An exposed phenylalanine, flanked by a tyrosine, a histidine and a methionine, marked the site on this target, a DUF4219 domain-containing protein from Malvoideae. All structures and binding effects described here came from a predictive model, and none was measured at the bench.

Target sequence: MASSNAPSTCVPILTGIHYHVWAVKMKVYLRSLGLWKVVETDEEPSALSANPTLVQLKAYDEEMLKKDRALTCIHSGLAYHIFTSIMDLETPKGVWDKLKENMKEVI

Starting antibody Fv: VH: QVQLQQPGSELVRPGASVKLSCKASGYLKAVLTMHWVKQRPGQGLEWIGNIYYPYRIANYNEKFKRKATLTVDTSSNTAYMELSSLTSEDSAVYFCTVRPMYYWGQGTSVTVSS VL: DVVMTQTPLSLPVSLGDQASISCRSSQSHLEKNKNSYYHWYLQKPGQSPKLLIYKASNRFSGVPDRFSGSGSGTDFTLKISRVEAEDLGVYFCSQKFKMTFTFGGGTKLEIK

HC and LC denote the binder's heavy and light chains, each numbered sequentially. At the start, HC Tyr52, Tyr55 and Ile57 gathered around that phenylalanine, target Phe83. Much of the remaining site was acidic, with salt bridges joining HC Arg99 to target Asp68, LC Lys96 to target Glu90, and LC Lys55 to target Asp42 and Glu44. Each design was compared with its parent, the best design up to that point.

## Design 1: HC 55

Changing HC tyrosine 55 to phenylalanine left the predicted likelihood of binding about the same. In CDR-H2, the tyrosine had rested against target Tyr80 and Phe83, while phenylalanine kept only Phe83. The hydroxyl seemed to matter little in this pose, and the parent stayed.

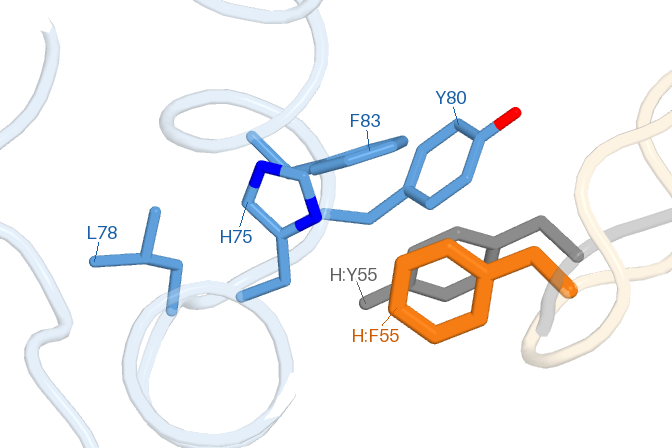
HC tyrosine 55 (gray) to phenylalanine (orange), with target His75, Leu78, Tyr80 and Phe83 in blue. These views use one predicted model apiece and draw its polar contacts as dashes; only those that persist from model to model count as bonds in the text.

## Design 2: LC 35 and 37

LC asparagine 35 to leucine, with LC tyrosine 37 to leucine, made no clear difference in the model. In CDR-L1, Asn35 had grazed target Thr91 and Gly94, and Tyr37 had leaned on target Glu90. Neither leucine found a lasting partner, suggesting that those contacts were dispensable. The changes were not kept.

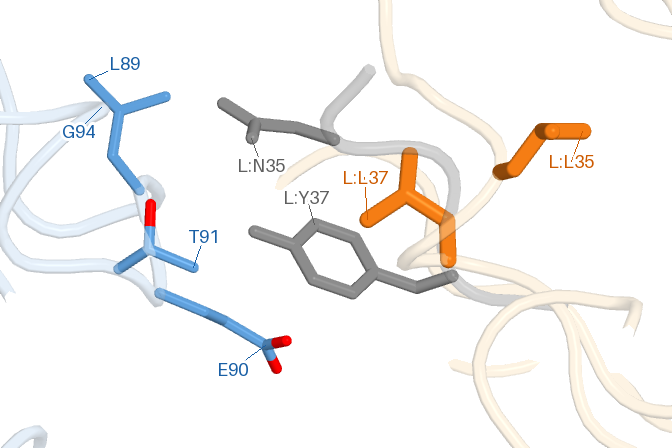
LC asparagine 35 and tyrosine 37 to leucine, near target Glu90, Thr91 and Gly94.

## Design 3: HC 59 and LC 96

With HC asparagine 59 to glutamate and LC lysine 96 to serine, the Fv was far less likely to bind, by the model. HC Asn59 had only brushed target Met87, but LC Lys96 in CDR-L3 had paired with target Glu90 and hydrogen-bonded to the Asp88 backbone. The variant could not be placed reliably. Removing a positive charge and adding a negative one plausibly suited this acidic surface poorly, though the two effects were not separated.

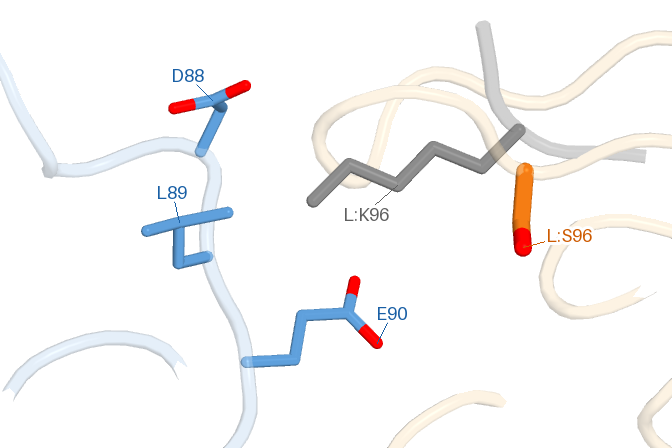
LC lysine 96 to serine, overlaid on the parent's pose beside target Asp88, Leu89 and Glu90.

## Design 4: HC 99 and LC 60

HC arginine 99 to methionine and LC phenylalanine 60 to isoleucine together lowered the modelled chance of binding. The CDR-H3 arginine had bridged to target Asp68 and bonded to the Met64 backbone, whereas the phenylalanine had scarcely reached target Tyr60. No dependable pose emerged. Methionine cannot form a salt bridge, which made it the likelier cause, though an unproven one.

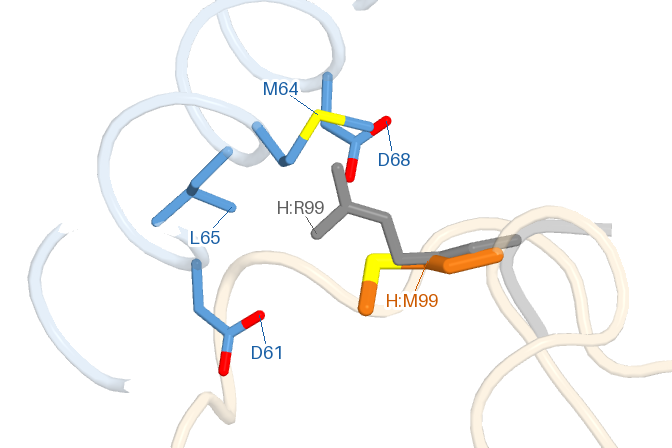
HC arginine 99 to methionine, overlaid on the parent's pose near target Met64, Leu65 and Asp68.

## Design 5: HC 59

On its own, HC asparagine 59 to aspartate was predicted to make binding less likely. The asparagine's glancing contact with target Met87 did not explain the loss, and the new pose was uncertain. Because the two side chains are similar in shape, the added charge or the lost amide may have been responsible.

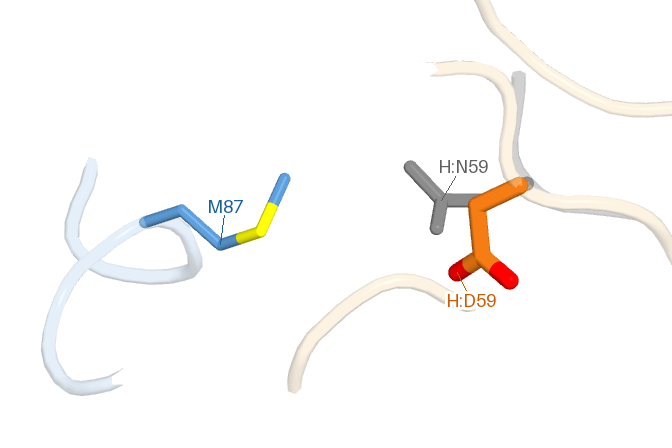
HC asparagine 59 to aspartate, beside target Met87.

## Design 6: HC 55 and 59

The model rated HC tyrosine 55 to glycine, combined with HC asparagine 59 to methionine, much less likely to bind. It gave no trustworthy arrangement of the complex. Glycine removed the ring that had covered target Tyr80 and Phe83, and may have loosened the loop. Since phenylalanine had been tolerated there, a need for the ring was plausible, but the methionine could also have contributed.

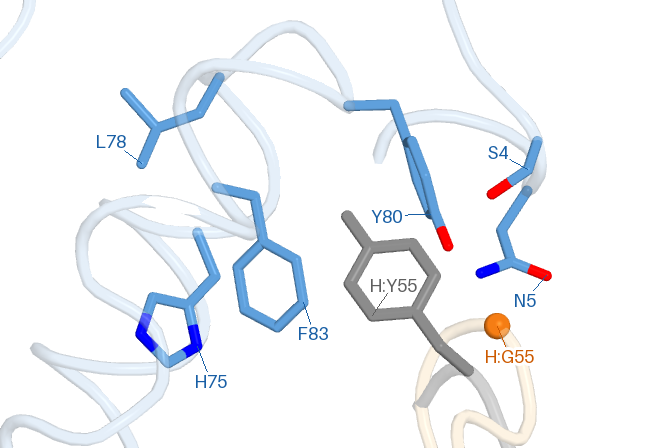
HC tyrosine 55 to glycine, with target His75, Leu78, Tyr80 and Phe83.

## Design 7: LC 61

LC serine 61 to alanine made the Fv more likely to bind, by the model. The CDR-L2 serine had touched target Leu48 and Tyr60. Alanine kept only Tyr60, but neighbouring LC Phe60 now settled against that ring too. Shedding a hydroxyl may have suited this nonpolar patch. This design became the parent.

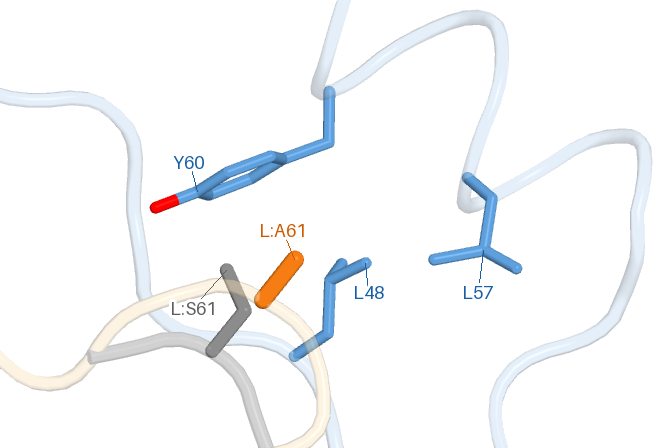
LC serine 61 to alanine, near target Leu48, Leu57 and Tyr60.

## Design 8: HC 32

HC leucine 32 to proline raised the predicted likelihood of binding. In CDR-H1, leucine had met target Thr72, while proline reached both Thr72 and Asp68. HC Arg99 stopped packing against that aspartate but retained its salt bridge. Proline restricts the backbone and may have steadied the loop against the target helix. The change was carried forward.

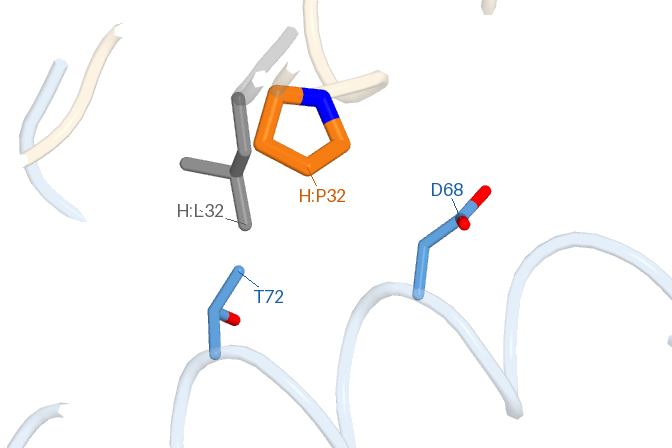
HC leucine 32 to proline, with target Asp68 and Thr72.

## Design 9: HC 30 and 100

After HC alanine 30 to tyrosine and HC proline 100 to arginine, the model found binding less likely. Position 30 traded target Leu65 for Arg69. The new arginine, replacing a faint contact with target Glu90, bonded to the target Met64 backbone but came close to the positive Lys67. HC Tyr27 also moved from target Asp61 to Lys58 and Glu62, and HC Pro32 lost target Asp68. Repulsion or a looser CDR-H3 may have outweighed the gains, although neither change was tested alone.

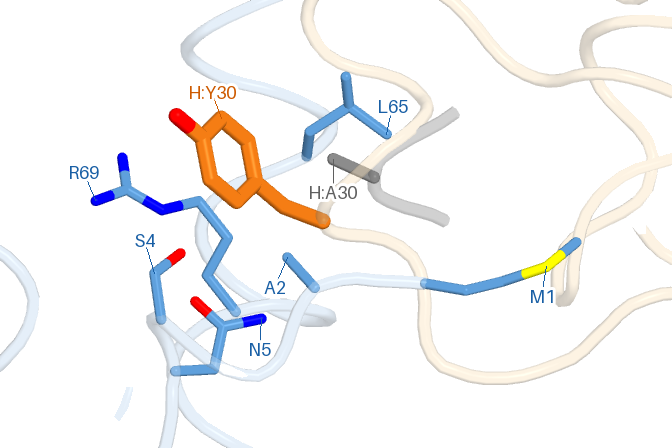
HC alanine 30 to tyrosine, with target Met1, Leu65 and Arg69.

## Design 10: HC 99

HC arginine 99 to serine left the Fv far less likely to bind in the prediction. Arginine had lain along target Met64 and Leu65 while pairing with Asp68. Serine held no consistent contact, the pose shifted, and HC Ala30 lost target Leu65. Together with the methionine design, this suggested that the position needed both reach and positive charge.

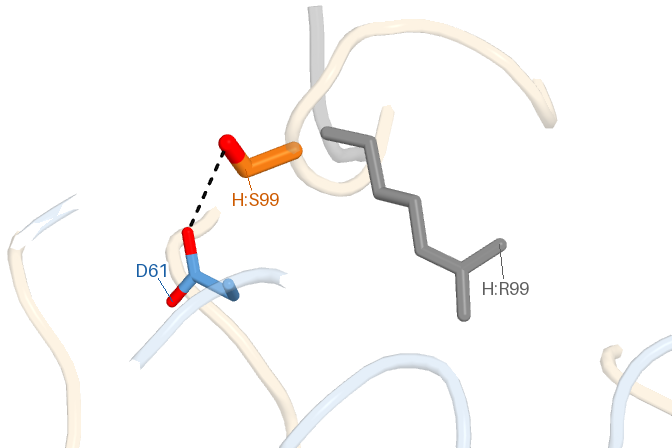
HC arginine 99 to serine, with the parent overlaid on the new pose near target Asp61.

## Design 11: LC 54 and 101

LC tyrosine 54 to histidine plus LC phenylalanine 101 to histidine was about as likely to bind as the parent, by the model. The framework tyrosine had hydrogen-bonded to target Glu44 and Tyr60 and touched Met64, whereas histidine merely skimmed Glu44. LC position 101 remained at the fringe of target Glu90. HC Tyr27 gained contacts with target Lys58 and Glu62, perhaps offsetting the losses. The parent was retained.

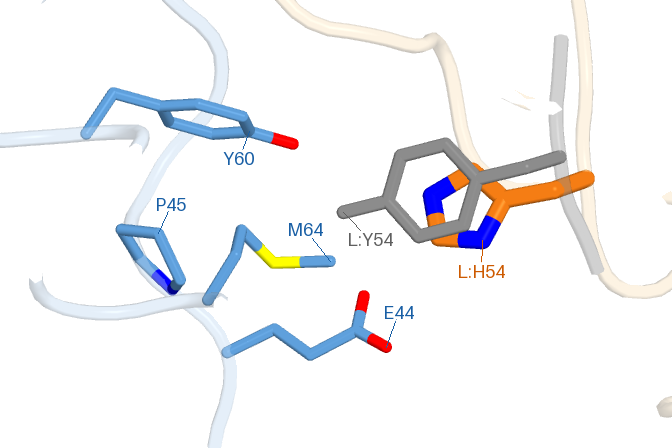
LC tyrosine 54 to histidine, among target Glu44, Tyr60 and Met64.

## Design 12: HC 30

HC alanine 30 to proline left the computed prospects of binding essentially level. Packing against target Leu65 gave way to a slight touch on Thr72, and the pose moved. HC Tyr27 and Leu28 picked up target Leu65 and Asp68, while HC Tyr52 left target His75 and bonded to the Met87 backbone. The exchanges appeared to cancel, and the change was dropped.

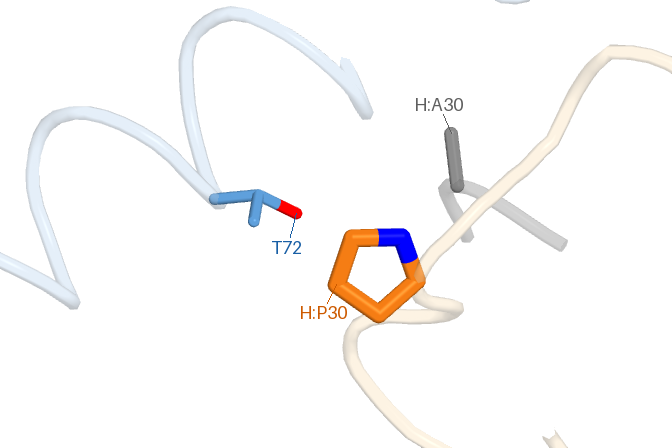
HC alanine 30 to proline, with the parent overlaid on the new pose beside target Thr72.

## Design 13: HC 29

With HC lysine 29 to glutamine, binding was predicted to be about equally likely. Both side chains hardly reached target Met1, so the charge probably had little work to do. HC Pro100 gained a contact with target Glu90, but the parent stood.

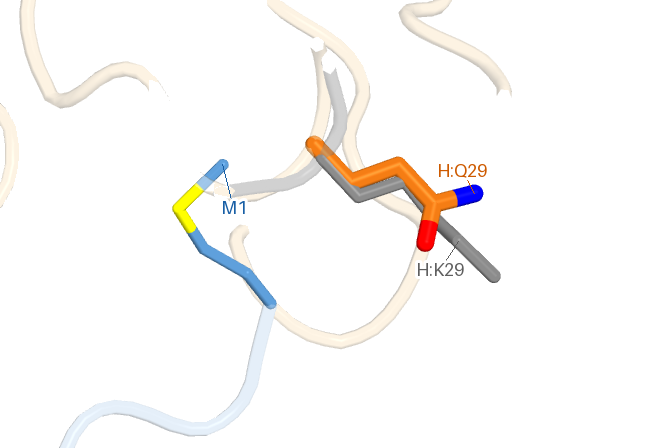
HC lysine 29 to glutamine, near target Met1.

## Design 14: HC 30 and 52

HC alanine 30 to tyrosine, paired with HC tyrosine 52 to phenylalanine, was more likely to bind, by the model. Position 30 again left target Leu65 for Arg69, and its backbone bonded to target Thr72. HC Phe52 gave up target His75, including the hydrogen bond, and lay against Phe83 and Met87, a fitting pair for a nonpolar ring. As the pose shifted, HC Tyr27 moved from target Asp61 to Glu62 and Leu65, and HC Val2 met Asp61. HC Tyr30 had also appeared in an unfavorable pair, and neither change could be credited alone. Both were kept.

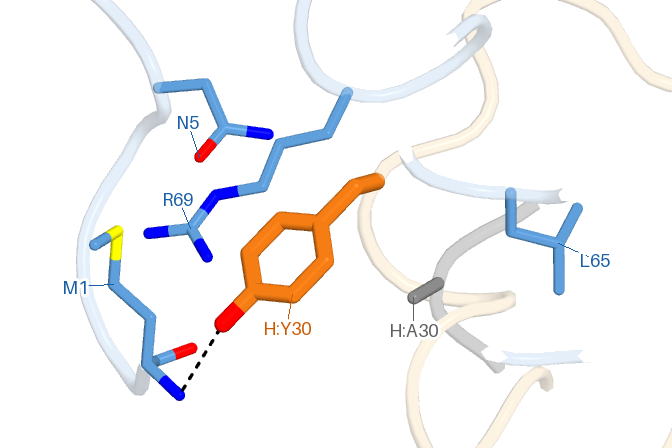
HC alanine 30 to tyrosine, with target Met1, Asn5, Leu65 and Arg69.

## Design 15: LC 101

LC phenylalanine 101 to tyrosine did not appreciably alter the modelled likelihood of binding. The hydroxyl turned a marginal contact with target Glu90 into a hydrogen bond, which may only have repaid the cost of displacing water. The change was not adopted.

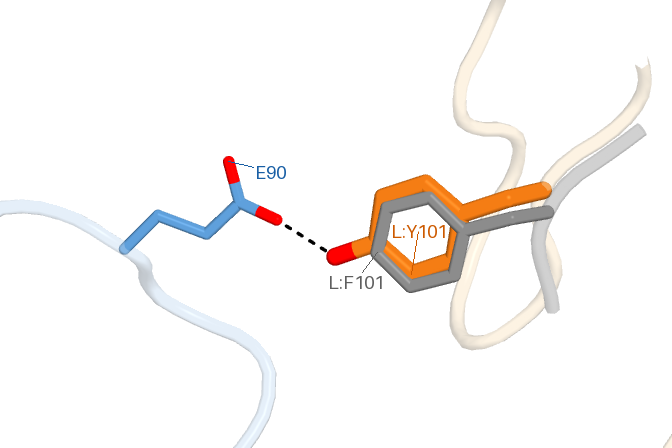
LC phenylalanine 101 to tyrosine, beside target Glu90.

## The resulting binder

Design 14 was the best overall, with a confidently predicted interface, and the model rated it far more likely to bind than the start. It carried LC serine 61 to alanine, HC leucine 32 to proline, HC alanine 30 to tyrosine and HC tyrosine 52 to phenylalanine.

Final sequence: VH: QVQLQQPGSELVRPGASVKLSCKASGYLKYVPTMHWVKQRPGQGLEWIGNIFYPYRIANYNEKFKRKATLTVDTSSNTAYMELSSLTSEDSAVYFCTVRPMYYWGQGTSVTVSS VL: DVVMTQTPLSLPVSLGDQASISCRSSQSHLEKNKNSYYHWYLQKPGQSPKLLIYKASNRFAGVPDRFSGSGSGTDFTLKISRVEAEDLGVYFCSQKFKMTFTFGGGTKLEIK

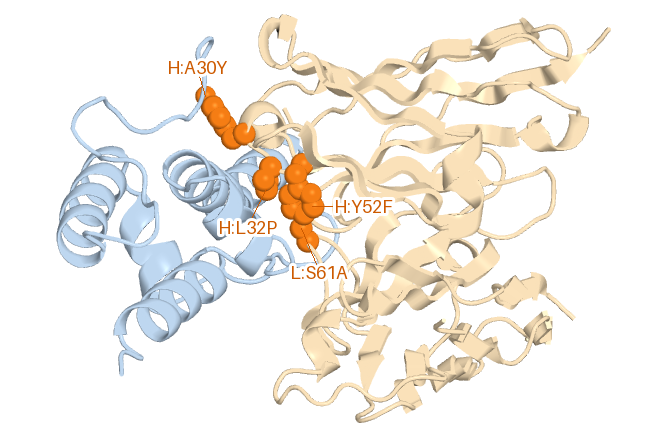
The final complex, with the target pale blue, the binder pale orange and the changed side chains as orange spheres.

The predictions favored long, positive side chains facing the target's acids, most clearly HC Arg99 at Asp68 and, less certainly, LC Lys96 at Glu90. Around target Phe83 and Met87, they favored a hydrophobic cover of HC Phe52, HC Ile57 and an aromatic ring at HC 55. Compact nonpolar residues suited LC 61, with alanine at target Tyr60, and HC 32, with proline at target Asp68, Leu71 and His75. HC Tyr30 against target Arg69 was favored in company with HC Phe52.

Changes at the rim, including an extra hydrogen bond to target Glu90, brought no predicted gain. The model argued against replacing HC Arg99 or putting an acid at HC 59. On the weaker evidence of paired changes, it also disfavored losing LC Lys96, stripping the ring from HC 55, and placing arginine at HC 100 beside target Lys67.